User: Which surface of the target, a DUF1844 domain-containing protein, does this 63-residue minibinder cover?

Target: MSDTSPAASPASHDAPQTPGFDAMTRDIADVPAVEVITTVAVHLMSAAAVNLGLAEEGEAHKDLDEARKLIQALAGLMDASATEISSFHAAPLRDGLKSLQLAFREASLVPDEPGQGPGEKYTGPVFG

Starting binder: KKKKLEAFFQDLLDGMEAAAERRLEETGDPNDPEYQDFLEYIDLMASAFAGKLEEFDEIFKNN

A model of the two together, with the target as the first chain:
Amino acid sequence: MSDTSPAASPASHDAPQTPGFDAMTRDIADVPAVEVITTVAVHLMSAAAVNLGLAEEGEAHKDLDEARKLIQALAGLMDASATEISSFHAAPLRDGLKSLQLAFREASLVPDEPGQGPGEKYTGPVFG
Amino acid sequence: KKKKLEAFFQDLLDGMEAAAERRLEETGDPNDPEYQDFLEYIDLMASAFAGKLEEFDEIFKNN
């Protein structure tokens, strides 16, 4: 005879009074903003890279319309974040953005005019 | 056969490591708080990239 513990415990009736109690629920309050922003940026970078055909399957997942949207969103995130995180933390994210913008240009049959590529209204024209 | 996505992430990590090396050279101090914070940031980025590669490997392996 197996004794299985109940899967759920009753919710605490007491309100949390310390930062440590947040670890027992959803703990976003303890995550530094730079980490949240970085995680979102990595997700956008990854999705954009897949849509540029950089994943294992290569050209099978290439979708430049989707890549443009994702690169534009990443550029907007970086533009909004520039005054809120240190430039030391922002620089690698901007480097990733630039690499994606250049890869988008390389993947395009008819490249956008300088300043018209995805994200370039935020970054200015990108040169390789 | 290297994955292009893996190379993209590695290029970013290489650049971050180079920036960390430049910081250390500028300060001469491996205990500099910004240098240590950046090393932790490199670890964060590397872990995030590794997680994405794992997610994509599972998805694309089944497709």
């Amino acid at each position: 005879m197996s004794d299985t513990s109940p899967a759920a415990s009753p919710a605490s009736h007491d309100a949390p009074q310390t930062p440590g109690f947040d670890a027992m629920t959803r703990d976003i309050a303890d995550v530094p903003a730079v980490e949240v922003i970085t995680t979102v940026a990595v997700h956008l970078m990854s999705a954009a890279a897949v849509n540029l055909g950089l994943a294992e399957e290569g050209e099978a997942h290439k979708d430049l319309d989707e890549a443009r949207k994702l690169i534009q969103a990443l550029a907007g995130l970086m533009d909004a974040s520039a005054t809120e995180i240190s430039s030391f933390h922002a620089a690698p994210l901007r480097d990733g953005l630039k690499s994606l913008q250049l890869a988008f240009r390389e993947a395009s049959l008819v490249p956008d005019e300088p300043g018209q590529g995805p994200g370039e209204k935020y970054t200015g024209p990108v040169f390789g | 056969k290297k994955k292009k996505l893996e190379a993209f992430f590695q290029d970013l990590l290489d650049g971050m490591e180079a920036a960390a090396e430049r910081r250390l050279e500028e300060t001469g101090d491996p205990n500099d708080p910004e240098y240590q914070d950046f090393l932790e940031y490199i670890d964060l980025m590397a872990s995030a990239f590794a997680g994405k590669l794992e997610e994509f490997d599972e998805i694309f392996k089944n497709n």

Model: Its two helices cover two helical stretches of the target, Glu35 to Val50 and Phe88 to Leu100, along with the loop from Gly53 to Glu57. All structures and outcomes here come from computation, and none from measurement. Each trial alters the best design so far, called the template.

User: What happens with tryptophan in place of Leu12, in the binder's first helix?

Model: The modelled interface deteriorates. Leucine rests against target Asp95 and Gly96, whereas the variant cannot be placed reliably. The bulky indole may not fit so close to the target helix.

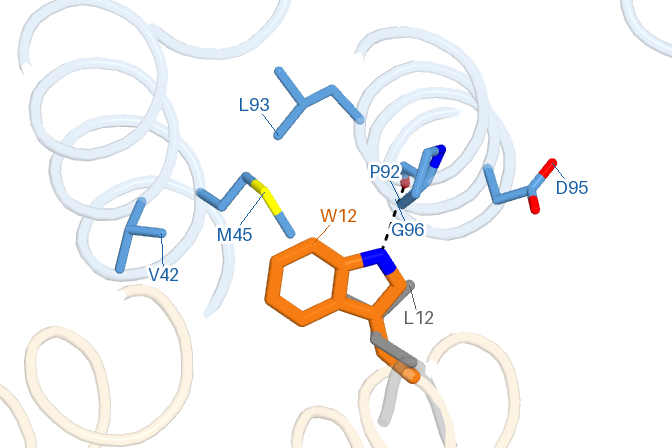
Tryptophan (orange) in place of Leu12 (gray), with target residues including Pro92, Asp95 and Gly96 in blue. Each close-up shows one of several predicted models, with close polar atoms joined by dashes; only those that persist from model to model count as bonds in the text.

User: And valine in place of Lys3, in the same helix?

Model: Predicted binding is about the same, so lysine stays. It lies against target Glu56, which valine only grazes, suggesting that this contact matters little.

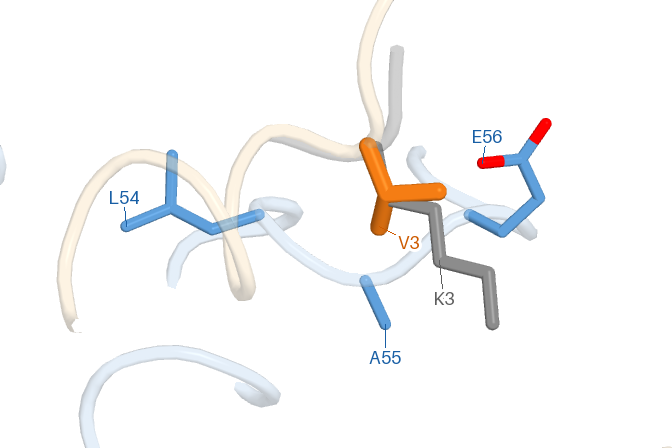
Valine in place of Lys3, with target Leu54, Ala55 and Glu56.

User: What about proline in place of Leu5?

Model: This is a poorer predicted binder. Leu5 makes a backbone hydrogen bond with target Leu54, and the variant's position is uncertain. Proline lacks an amide hydrogen and can distort helices, either of which could disturb that pairing.

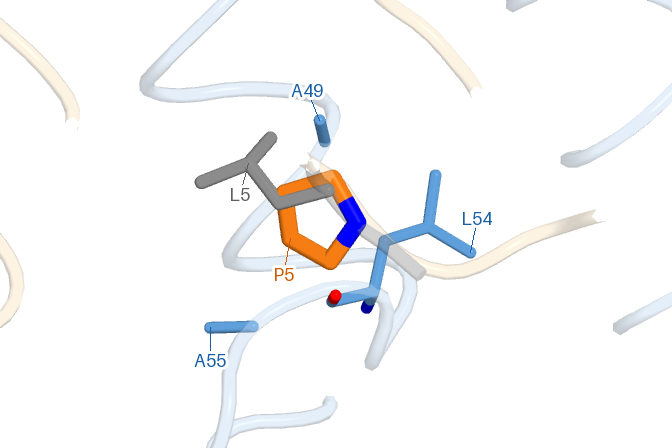
Proline in place of Leu5, overlaid on the earlier pose, with target Ala49, Leu54 and Ala55.

User: How does methionine in place of Phe60 fare, late in the second helix?

Model: The modelled interface holds level, and the template keeps phenylalanine. The ring touches target Ala55, Glu57 and His61, while methionine merely brushes Glu56. New contacts elsewhere, including binder Phe56 against target Ala55, may compensate.

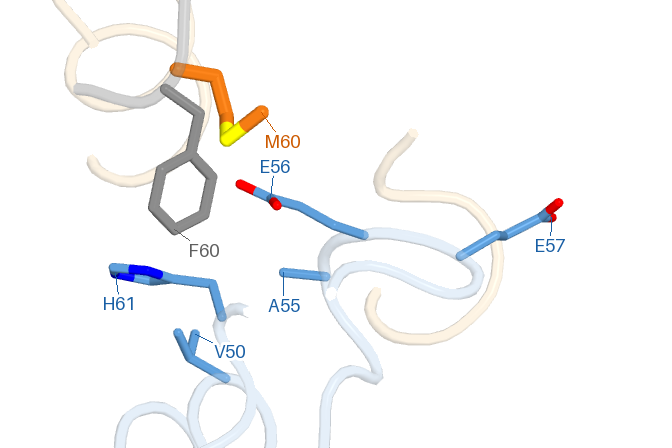
Methionine in place of Phe60, with target Ala55, Glu56, Glu57 and His61.

User: And serine in place of Lys1, at the binder's tip?

Model: The modelled interface improves, making this the template. Lysine has no steady partner, but serine forms a backbone hydrogen bond with target Glu56, although binder Phe9 loses contact with target Ser46. A smaller side chain may let the terminus settle alongside the target loop.

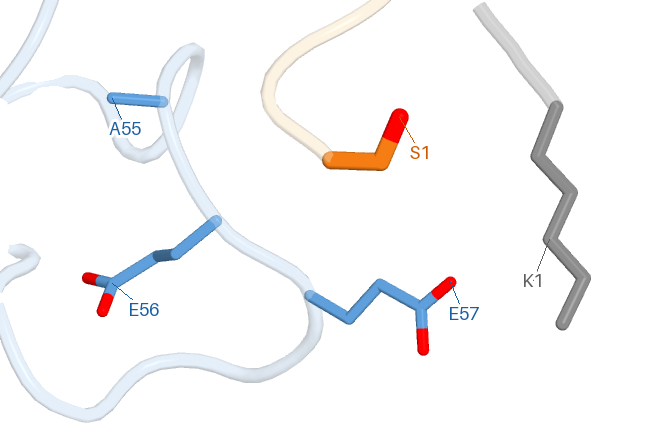
Serine in place of Lys1, the old binder overlaid on the new pose, with target Ala55, Glu56 and Glu57.

User: What does glycine in place of Lys52 do, in the second helix?

Model: It gives a far poorer predicted binder. Lysine hydrogen-bonds to target His43 and lies against both His43 and Ser46. No dependable arrangement emerges with glycine, which removes that side chain and may also loosen the helix.

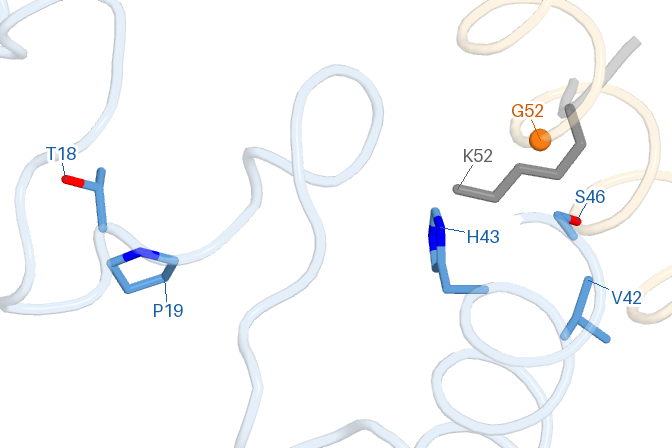
Glycine in place of Lys52, with target Val42, His43 and Ser46.

User: And serine in place of Lys52?

Model: The modelled interface deteriorates. Serine still touches target His43 but hydrogen-bonds to Ser46 instead. Nearby packing shifts too, with binder Phe56 leaving target Val50 and binder Phe60 leaving target Ala55. Lysine's reach seems to suit this site better.

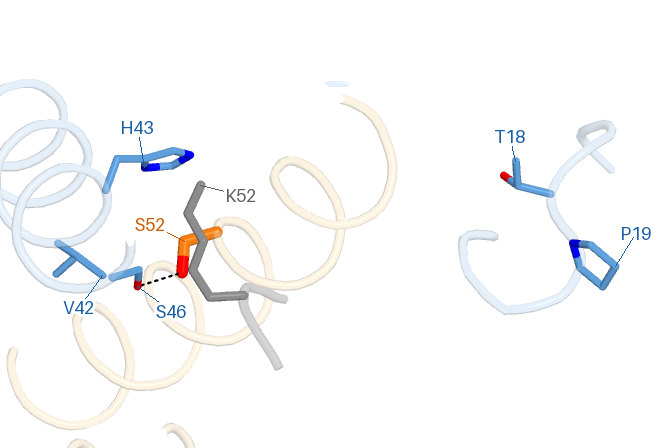
Serine in place of Lys52, with target Val42, His43 and Ser46.

User: What about leucine in place of Ala48, one turn earlier?

Model: The result is a far better predicted binder and the new template. Alanine reaches only target Val42, whereas leucine also meets Thr38 and Thr39. It probably fills spare room against the methyl groups of these residues, burying more nonpolar surface.

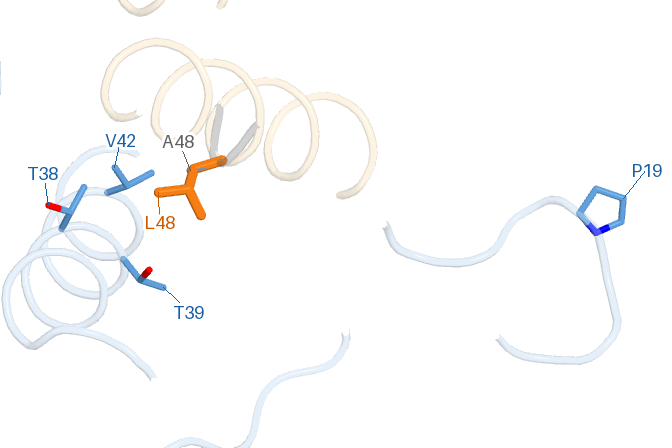
Leucine in place of Ala48, with target Thr38, Thr39 and Val42.

User: On that template, what follows from lysine in place of Ser1?

Model: The modelled interface deteriorates, so serine stays. The backbone bond to target Glu56 disappears, and packing against Glu57 fades to a glancing touch. This agrees with the earlier comparison at this position.

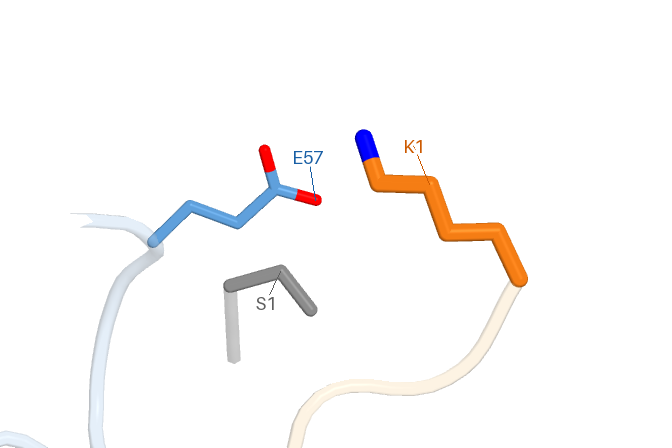
Lysine in place of Ser1, the old binder overlaid on the new pose, with target Glu57.

User: How about isoleucine in place of Phe9 together with serine in place of Asp37, one on each helix?

Model: The pair makes a poorer predicted binder. Position 9 loses its faint contact with target Ser46. Aspartate's hydrogen bond to target His89 also goes, leaving serine just skimming Phe88, and binder Ser1 loses its backbone bond. The trial cannot separate the two substitutions.

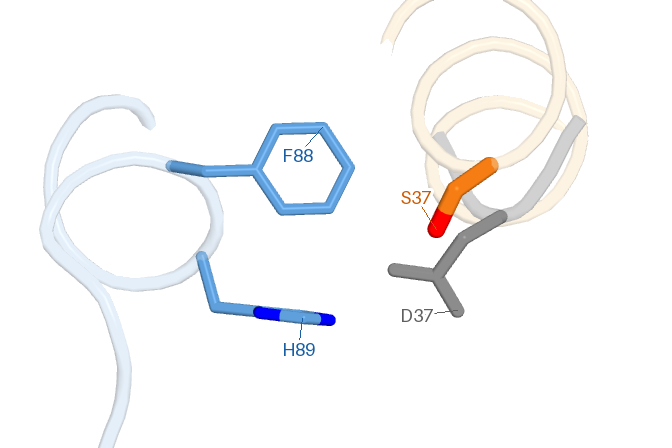
Serine in place of Asp37, with target Phe88 and His89.

User: And phenylalanine in place of Leu12?

Model: The modelled interface deteriorates sharply. Where leucine meets target Asp95 and Gly96, the ring reaches target Met45, Pro92, Leu93 and Gly96. However, binder Phe8 loses target Gly96 and Ser99, and binder Met45 loses target Val42. The ring appears to gain contacts by displacing its neighbours.

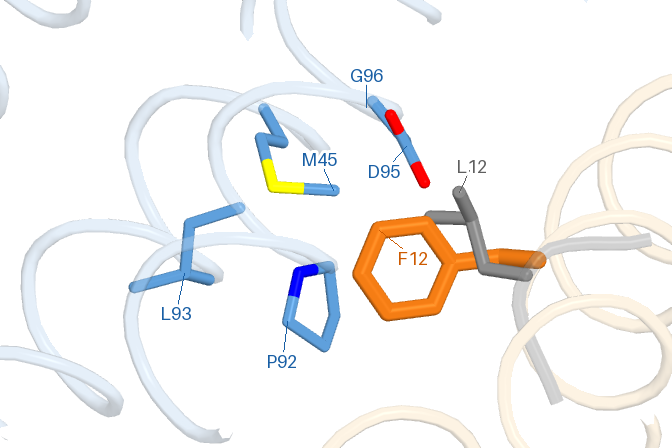
Phenylalanine in place of Leu12, with target Met45, Pro92, Leu93 and Gly96.

User: What comes of threonine in place of Phe8 plus glutamate in place of Leu44?

Model: A much poorer predicted binder, with no trustworthy placement. In the template, Phe8 on the first helix covers target Gly96, Ser99 and Leu100, while Leu44 on the second meets target Glu35 and Thr38. Threonine offers less nonpolar surface, and glutamate could repel Glu35. Either or both may be responsible.

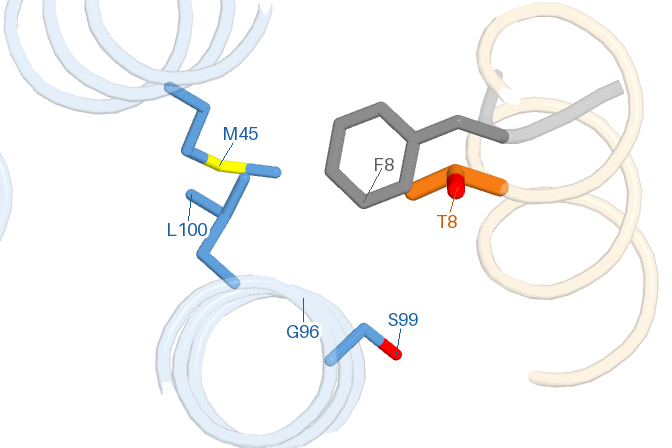
Threonine in place of Phe8, with target Gly96, Ser99 and Leu100.

User: And leucine in place of Lys2 plus isoleucine in place of Leu12?

Model: The modelled interface improves, and both enter the template. In the binder's opening loop, position 2 trades a backbone bond with target Ala55 for packing against it. Isoleucine keeps target Gly96 and touches Pro92 instead of Asp95. Binder Phe8 gains target Ala49 and Leu54, and binder Phe9 regains target Ser46. The first helix may sit more snugly, though neither substitution can be credited alone.

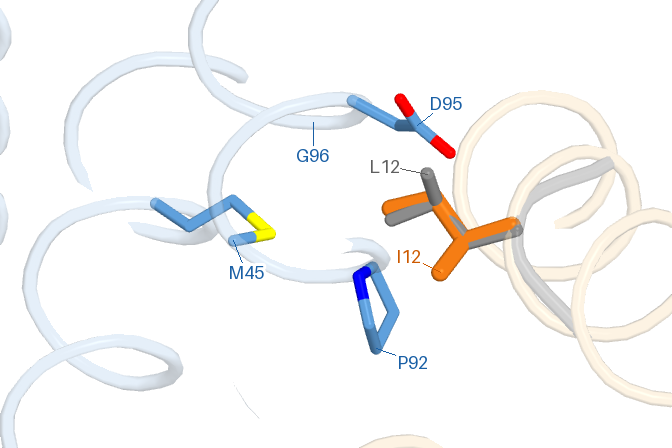
Isoleucine in place of Leu12, with target Pro92, Asp95 and Gly96.

User: What about tyrosine in place of Phe38, in the second helix?

Model: Predicted binding is essentially unchanged, and phenylalanine stays. Either ring leans on target Phe88, and the added hydroxyl shows no new interaction.

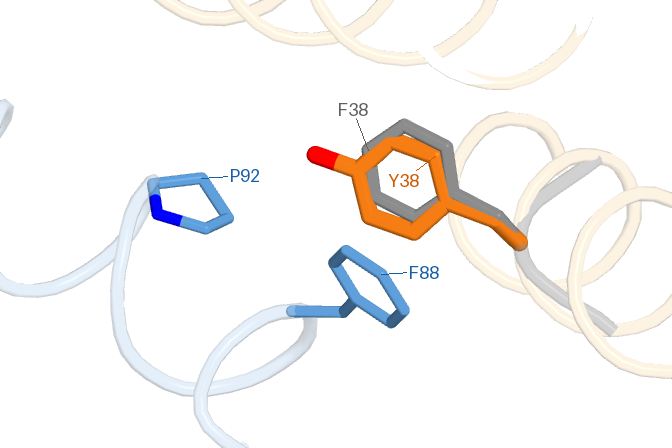
Tyrosine in place of Phe38, with target Phe88 and Pro92.

User: How does tyrosine in place of Lys52 compare?

Model: It is a poorer predicted binder. Tyrosine retains lysine's contacts, including a hydrogen bond to target His43, and adds Val42, so its own contacts do not explain the result. The ring may disturb its surroundings, since binder Phe9 loses target Ser46 and binder Leu48 loses target Thr38.

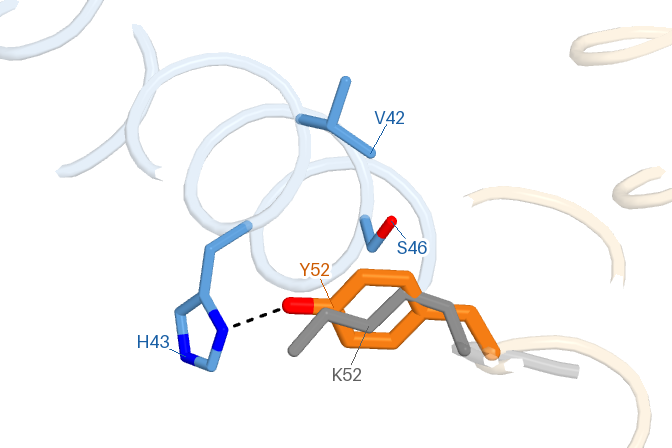
Tyrosine in place of Lys52, with target Val42, His43 and Ser46.

User: And valine in place of Tyr41, also in the second helix?

Model: The modelled interface deteriorates greatly. Tyrosine bridges both target helices, hydrogen-bonding to Thr38 and the backbone of His89. Valine keeps only a packing contact with His89, and binder Leu48 loses target Thr38. The missing reach and hydroxyl are the likely causes.

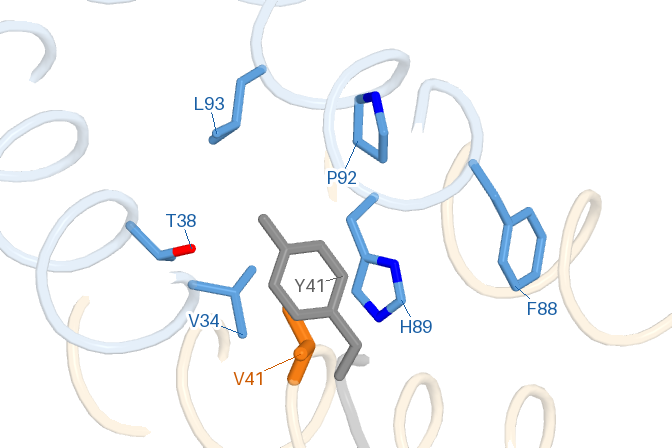
Valine in place of Tyr41, with target Thr38, His89 and Pro92.

User: Which design ranks highest overall?

Model: The template carrying Ser1, Leu2, Ile12 and Leu48. It is a far better predicted binder than the start, with a confidently modelled interface.

Its sequence: SLKKLEAFFQDILDGMEAAAERRLEETGDPNDPEYQDFLEYIDLMASLFAGKLEEFDEIFKNN

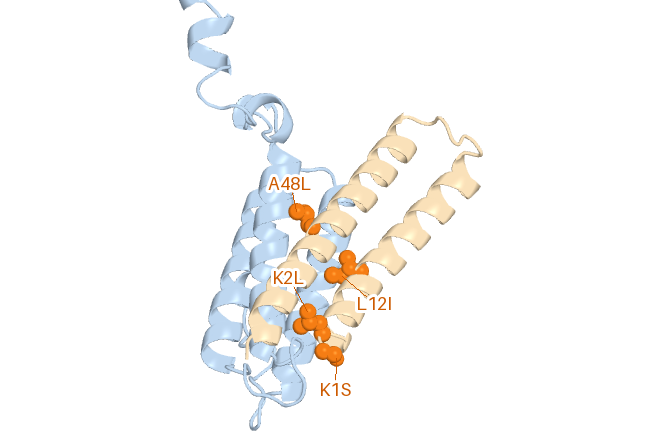
The final complex, with the target pale blue, the binder pale orange and side chains that differ from the start as orange spheres.

User: What does this target want from a binder?

Model: On the binder's second helix, the predictions favor leucine at 48 against target Thr38, Thr39 and Val42, tyrosine at 41 bridging target Thr38 and His89, and lysine at 52 reaching target His43. On the first, they favor a medium aliphatic side chain at 12, facing target Gly96. Serine is preferred to lysine at 1, although its backbone bond is not evident in the final model. Nonpolar binder residues Leu2, Phe8 and Leu44 also look useful, but the evidence comes only from paired substitutions.

The predictions argue against large aromatics at binder position 12, proline at 5, valine at 41, and glycine, serine or tyrosine at 52. Added bulk seems to help where it fills room without disturbing neighbouring contacts.